# Tuning an antibody Fv against a DUF2383 domain

The target is a DUF2383 domain-containing protein from Bacillota: MDKQTVTLLKECNAGCKMAINSMERLSDFLMNGELEQTLTTYKEQHKKLEEESEKLLTELGESGQQPDKIAAAFSLITTEVKLMVKDDSTQIAKLLMNGCNMGIQSISECMNKCPDASHGSISLAKKLVKCEEKLMEDMKKYL

The starting binder is an antibody Fv: VH: QVQLVQSGAEVKKPGASVKVSCKASGYGADERAIHWVRQAPGQGLEYMGWILLIFGITNYAQKFQGRVTMTRDTSISTVYMEVRRLRSDDTAVYYCATMTSSSSVWGQGTLVTVSS VL: DIVMTQSPSSLSASVGDRVTITCRASQNIGQLLHWYQHEPGKAPKLLIYAAQFLKGGVTSRFSGSGSGTDFTLTISTLQPEDFATYYCLQRYNPIKTFGGGTKVDIK

All structures and binding effects here come from computation rather than measurement. Numbering runs sequentially along each chain, without an antibody scheme; binder residues carry a VH or VL prefix, and unprefixed residues belong to the target.

The site consists mainly of two helical stretches, E24 to F29 and G33 to K47, with M31 in the loop between them. On the first, VH E31 forms a salt bridge with R25, VH R32 forms one with D28, and VH L52 rests against F29. CDR-H3 spans the two stretches, with VH T100, VH S101 and VH S102 sharing hydrogen bonds to E24, S27 and K43. VL lies along the second stretch, while VH W50 and VL P94 meet M31. VH also reaches A71 and K82, farther along the target sequence.

## Round 1: VH D30T

VH D30T leaves predicted binding essentially unchanged, so the starting design remains the parent. Neither aspartate nor threonine makes a lasting target contact from this CDR-H1 position, which probably explains why removing the charge matters so little.

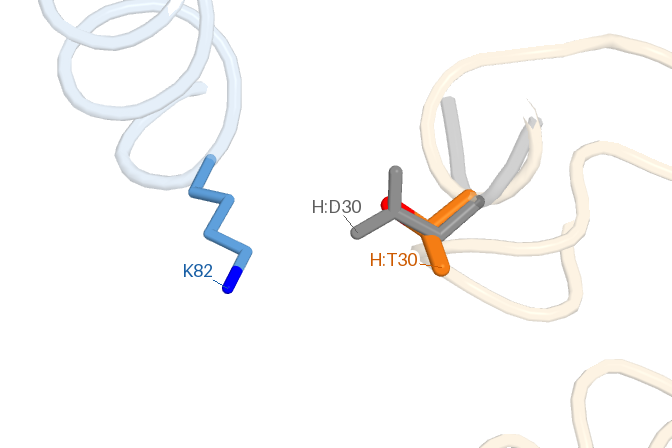
VH D30T near target K82, with the old side chain in gray, the new one in orange and the target in blue. Each close-up shows one of several predicted models, with close polar atoms joined by dashes; the description keeps to bonds found in a majority of the models.

## Round 2: VH H35E

VH H35E is predicted to destabilize the complex severely and is dropped. The CDR-H1 histidine only grazes D28, yet with glutamate the Fv can no longer be placed reliably on the target. A carboxylate beside D28 could repel it or compete for VH R32, though without a dependable structure that remains an inference.

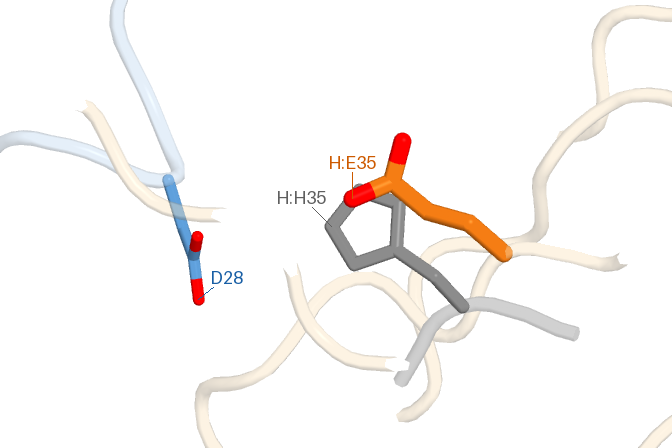
VH H35E, shown with target D28.

## Round 3: VH Y27G

The predicted effect of VH Y27G is neutral, and the parent stands. Tyrosine in CDR-H1 leans on A71, whereas glycine has no persistent contact. Since the whole ring can go at no clear cost, this contact appears to contribute little.

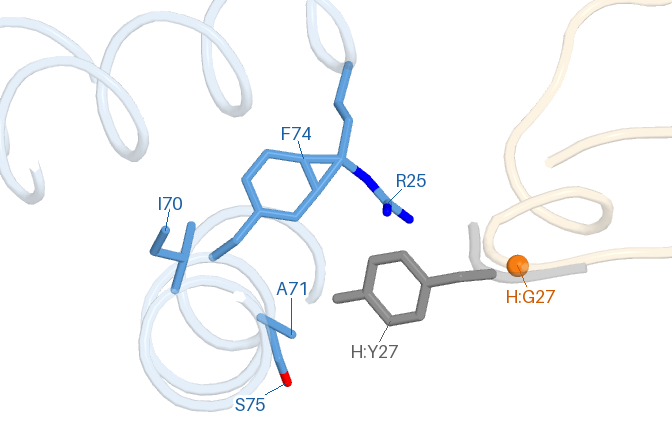
VH Y27G alongside target R25, I70, A71, F74 and S75.

## Round 4: VL G30L

With VL G30L, the Fv is predicted to bind more tightly, and this variant becomes the parent. Glycine in CDR-L1 hardly reaches Q37, but leucine packs against both E34 and Q37. Elsewhere, VH S101 gains packing with E36.

Glutamate and glutamine have methylene groups beneath their polar tips, so even a polar helix offers surface for a hydrophobic side chain. Covering that surface is a plausible source of the gain.

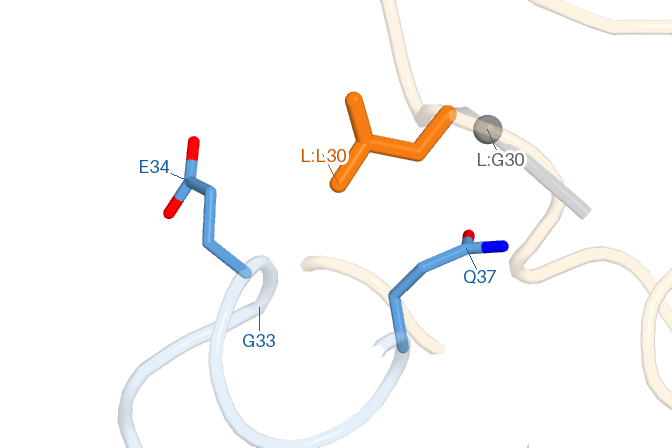
VL G30L beside target G33, E34 and Q37.

## Round 5: VL Y92H

VL Y92H makes no appreciable difference to predicted binding and is not retained. The CDR-L3 tyrosine sits against G33, where the absence of a side chain exposes the helix backbone. The smaller histidine only skims it, suggesting that close packing from this position is dispensable.

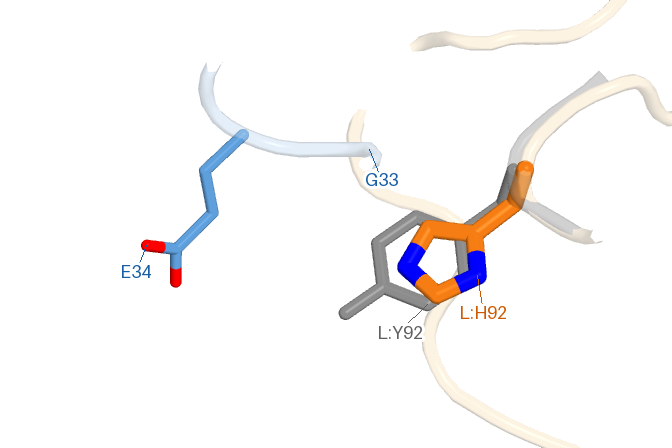
VL Y92H with target G33 and E34.

## Round 6: VH L52F

The VH L52F variant is predicted to bind about as well as the parent, which stays in place. Leucine in CDR-H2 contacts F29; phenylalanine keeps that contact and extends to D28. Meanwhile, VH I54 loses its packing against K82, so the larger ring may simply trade one contact for another.

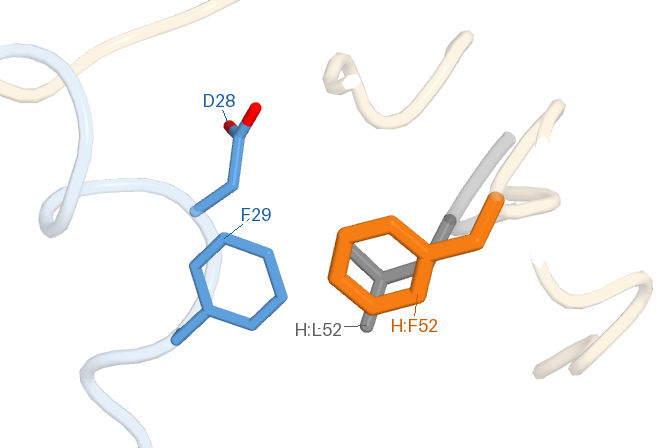
VH L52F next to target D28 and F29.

## Round 7: VH I57N

VH I57N is predicted to stabilize the complex, and it joins VL G30L in the parent. The CDR-H2 isoleucine only brushes V85, and asparagine has no consistent target contact, so direct contacts do not explain the gain. A polar residue may be better suited to a position the target leaves largely uncovered, or it may favor a useful loop conformation.

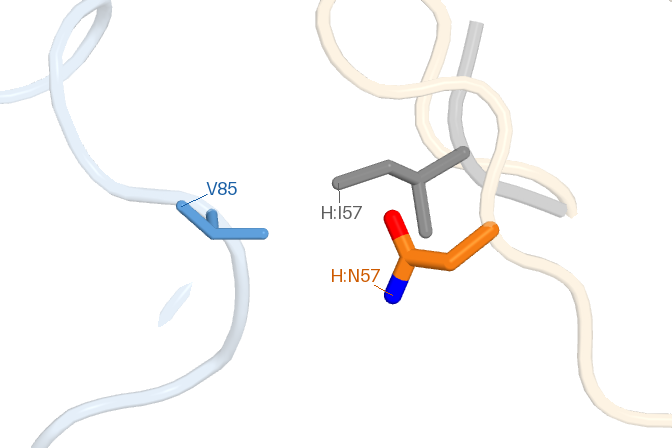
VH I57N, shown with target V85.

## Round 8: VH S102P

For VH S102P the predicted effect is negative, and serine stays. Its hydrogen bonds to E24 and K43 give way to glancing proline contacts with those residues and K47.

The neighbors shift too: VH T100 switches its hydrogen bond from E24 to D28, the VH S101 backbone switches from S27 to K43, and VH F55 loses its packing against K82. Proline restricts the backbone and lacks an amide hydrogen, so the penalty may come from reshaping CDR-H3.

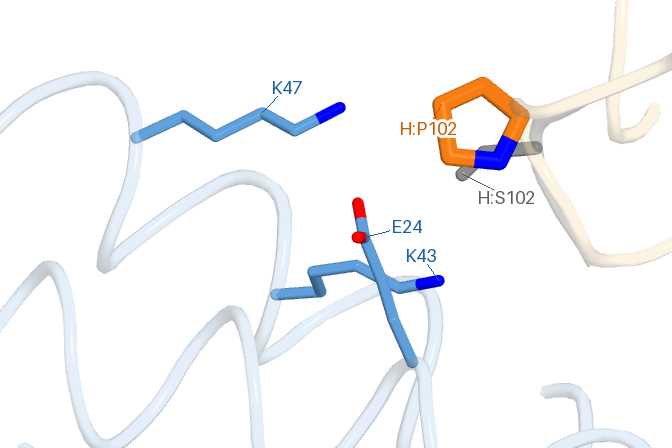
VH S102P among target E24, K43 and K47.

## Round 9: VH F55L

Predicted binding holds steady with VH F55L, and the parent is unchanged. The CDR-H2 phenylalanine lies on a largely hydrophobic patch formed by F29, V81, K82 and M84. Leucine makes only light contact with F29, V81 and M84. The contacts alone would suggest a loss; perhaps a smaller hydrophobic group shields the patch well enough.

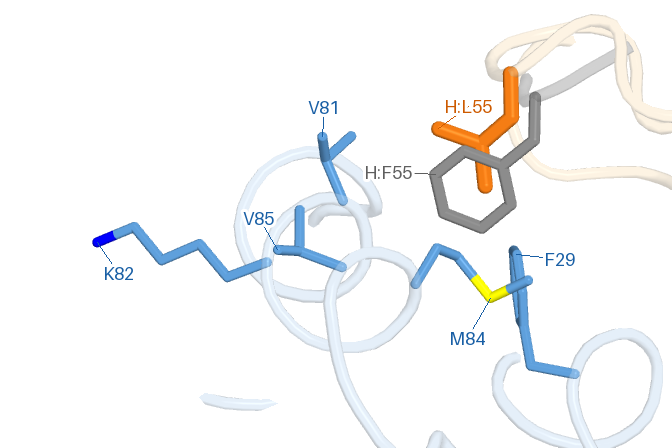
VH F55L with target F29, V81, K82, M84 and V85.

## Round 10: VL P94L

An Fv carrying VL P94L is predicted to bind more weakly, so the substitution is set aside. Both proline and leucine pack against M31 from CDR-L3. The losses appear in the other chain, where VH I54 no longer packs against F29, nor VH T100 against E24. Proline may hold the loop in a shape that seats the whole Fv, an arrangement the bulkier, more flexible leucine could disturb.

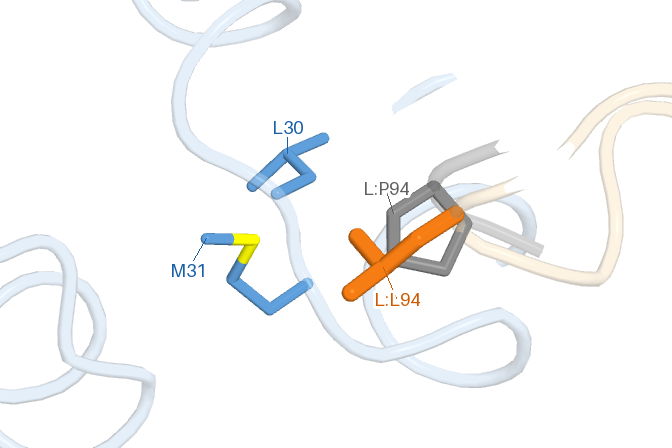
VL P94L beside target L30 and M31.

## Round 11: VH S102Y

VH S102Y is predicted to neither strengthen nor weaken the complex appreciably, and the parent keeps serine. Tyrosine replaces the hydrogen bonds to E24 and K43 with packing against E24, T40 and K43. VH S101 moves its hydrogen bond from K43 to E36, and VH R32 loses its bond to the E24 backbone.

The serine hydroxyl therefore seems replaceable when packing compensates. Proline offered little such packing and also constrained the backbone, which could explain the difference.

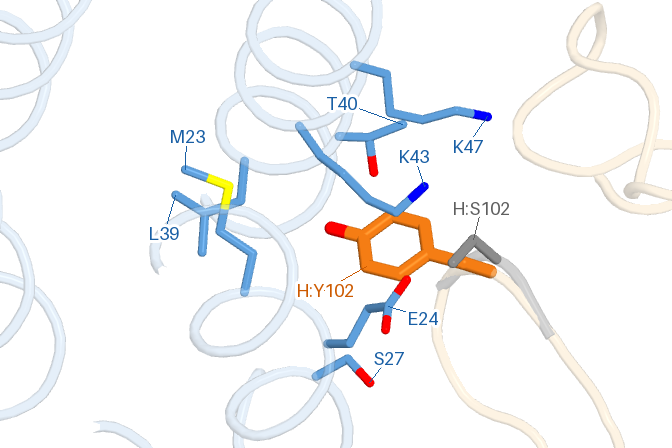
VH S102Y with nearby target residues, including E24, S27, T40 and K43.

## Round 12: VL L32W

The predicted effect of VL L32W is strongly negative, and the parent is retained. This CDR-L1 leucine nestles against G33, E36 and Q37, on adjacent turns of a helix. The tryptophan variant yields no trustworthy binding arrangement. The shallow hollow at G33 probably accommodates leucine but leaves too little room for an indole.

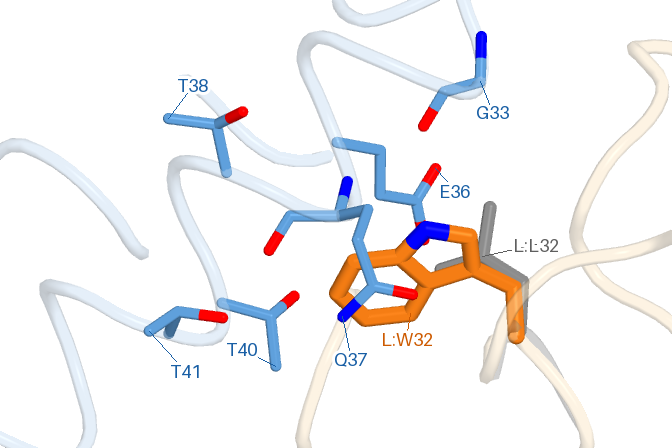
VL L32W overlaid on the parent's pose, with target G33, E36, Q37, T38, T40 and T41.

## Round 13: VH Y27R

VH Y27R has little effect on predicted affinity and is not carried forward. Tyrosine's packing against A71 becomes a loose arginine approach to D68, A71 and A72, with no salt bridge. Hydrogen bonds from VH E31 to T78 and from VH R32 to the E24 backbone also disappear. Together with the glycine result, this suggests a permissive position.

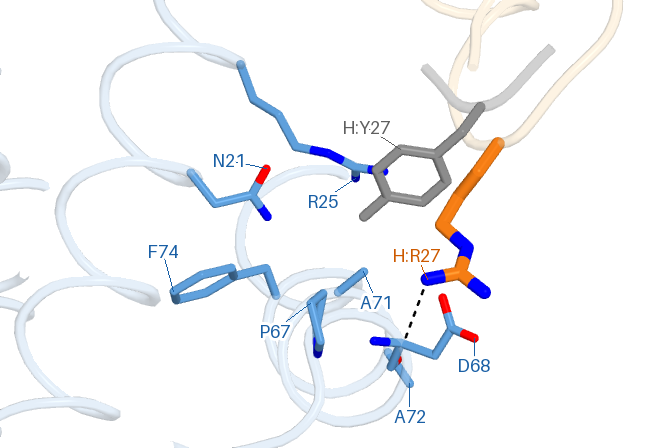
VH Y27R with surrounding target residues, including R25, D68, A71 and A72.

## Round 14: VH S103N

With VH S103N, the complex is predicted to be about as stable as before, so the parent stays. Serine and asparagine both make only marginal contact with E24. This part of CDR-H3 seems too loosely engaged for the amide to find a useful partner.

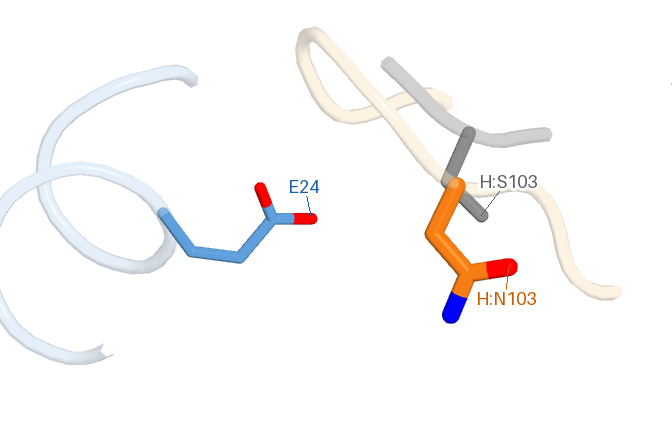
VH S103N near target E24.

## Round 15: VH S101Y

VH S101Y is predicted to destabilize the complex and is discarded. Serine packs against E36 and hydrogen bonds to K43, while its backbone bonds to S27. Tyrosine preserves the S27 bond, packs against E24, T40, K43 and E44, and hydrogen bonds to E44 and the T40 backbone.

However, the E36 packing and K43 hydrogen bond are gone, and VH F55 loses its packing against V81. Fitting the ring into the middle of the interface may cost more than its added contacts return.

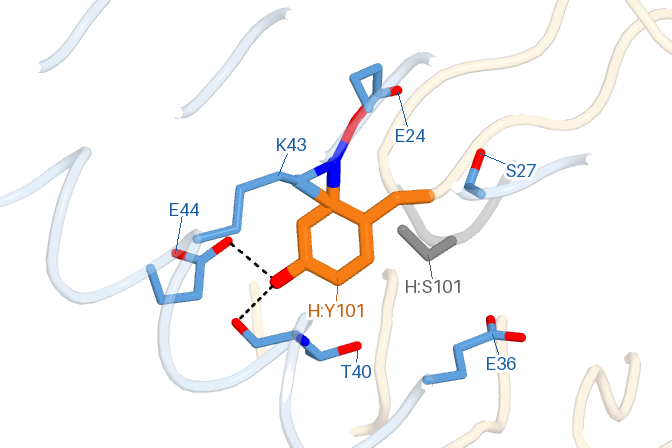
VH S101Y among target E24, S27, E36, T40, K43 and E44.

## Round 16: VH S101D

VH S101D comes out level with the parent in predicted binding and is not adopted. Aspartate keeps the backbone bond to S27 and the packing against E36, adds a hydrogen bond to T40, and engages K43 in a salt bridge. VL Q31 and VL Y49 gain packing with Q37 and T40, respectively, while VH E31 loses its hold on T78.

A compact polar residue seems to fit here. The cost of desolvating a charge near E36, or the lost T78 contact, may cancel the gains.

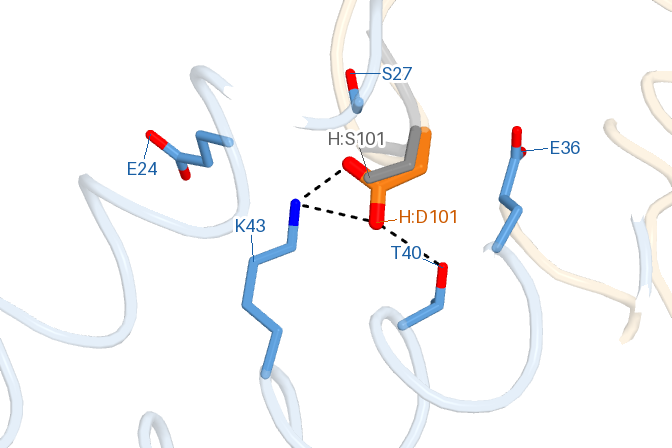
VH S101D among target E24, S27, E36, T40 and K43.

## Round 17: VL L32Y

The VL L32Y variant is predicted to bind far more weakly, so leucine remains. Its fit against G33, E36 and Q37 gives way to a complex too uncertain to assign contacts. Tyrosine thus behaves like tryptophan, supporting the inference that a large aromatic ring crowds this spot.

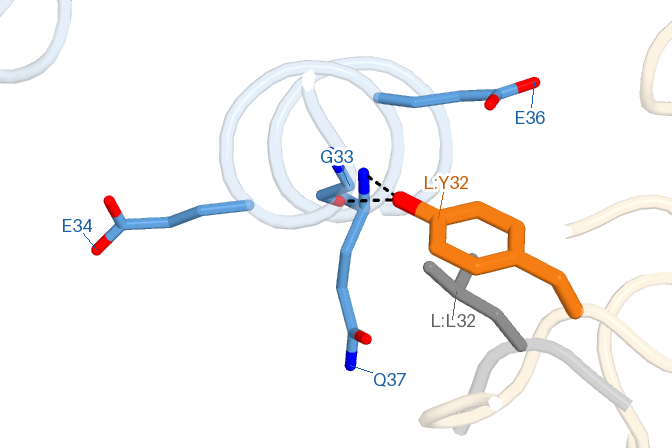
VL L32Y with target G33, E34, Q37 and E36.

## The resulting design

The best design combines VL G30L+VH I57N: VH: QVQLVQSGAEVKKPGASVKVSCKASGYGADERAIHWVRQAPGQGLEYMGWILLIFGNTNYAQKFQGRVTMTRDTSISTVYMEVRRLRSDDTAVYYCATMTSSSSVWGQGTLVTVSS VL: DIVMTQSPSSLSASVGDRVTITCRASQNILQLLHWYQHEPGKAPKLLIYAAQFLKGGVTSRFSGSGSGTDFTLTISTLQPEDFATYYCLQRYNPIKTFGGGTKVDIK

It is predicted to bind much more tightly than the starting Fv, although the modelled interface is only moderately certain.

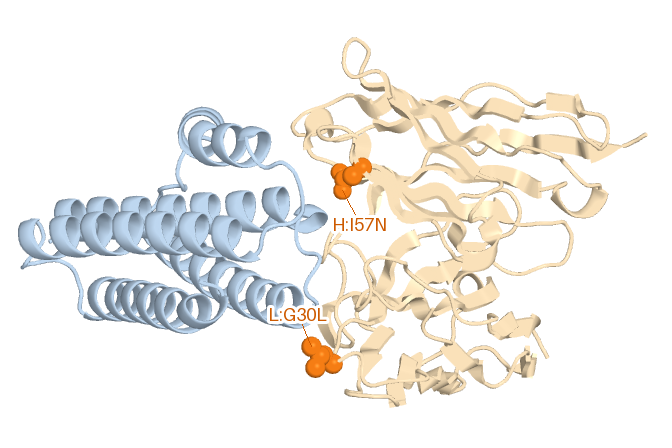
The whole complex, with the target in pale blue, the Fv in pale orange and the side chains from VL G30L+VH I57N as orange spheres.

## What this target wants from a binder

Along the G33 to Q37 surface, the predictions favor medium-sized aliphatic side chains: VL L30 to cover E34 and Q37, and VL L32 to fit against G33, E36 and Q37. Beside M31, they prefer VL P94 to leucine. In CDR-H3 they favor a compact polar residue, serine or aspartate, at VH 101 to engage K43, while VH 102 can meet E24 and K43 through either serine's hydrogen bonds or tyrosine's packing.

The modelled interface also rests on complementary charges, with VH E31 facing R25, VH R32 facing D28 and VL R91 facing E36. Hydrogen bonds link the VH A33 backbone to D28, VH T100 to E24, and VL Y49 to E44 and K47, while VH W50 covers M31. None of these positions was varied, so their importance is inferred from the structure alone.

Hydrophobic residues at VH 52, VH 54 and VH 55 cover the patch around F29, with leucine and phenylalanine about equally acceptable at VH 52 and VH 55. At the margin, asparagine is favored over isoleucine at VH 57, while VH 27, VH 30, VH 103 and VL 92 tolerate the alternatives tried.

The predictions argue most strongly against large aromatics at VL 32 and glutamate at VH 35, near D28. They also disfavor tyrosine at VH 101 and proline at VH 102. Overall, they favor covering available surface while preserving the fit of the central loops.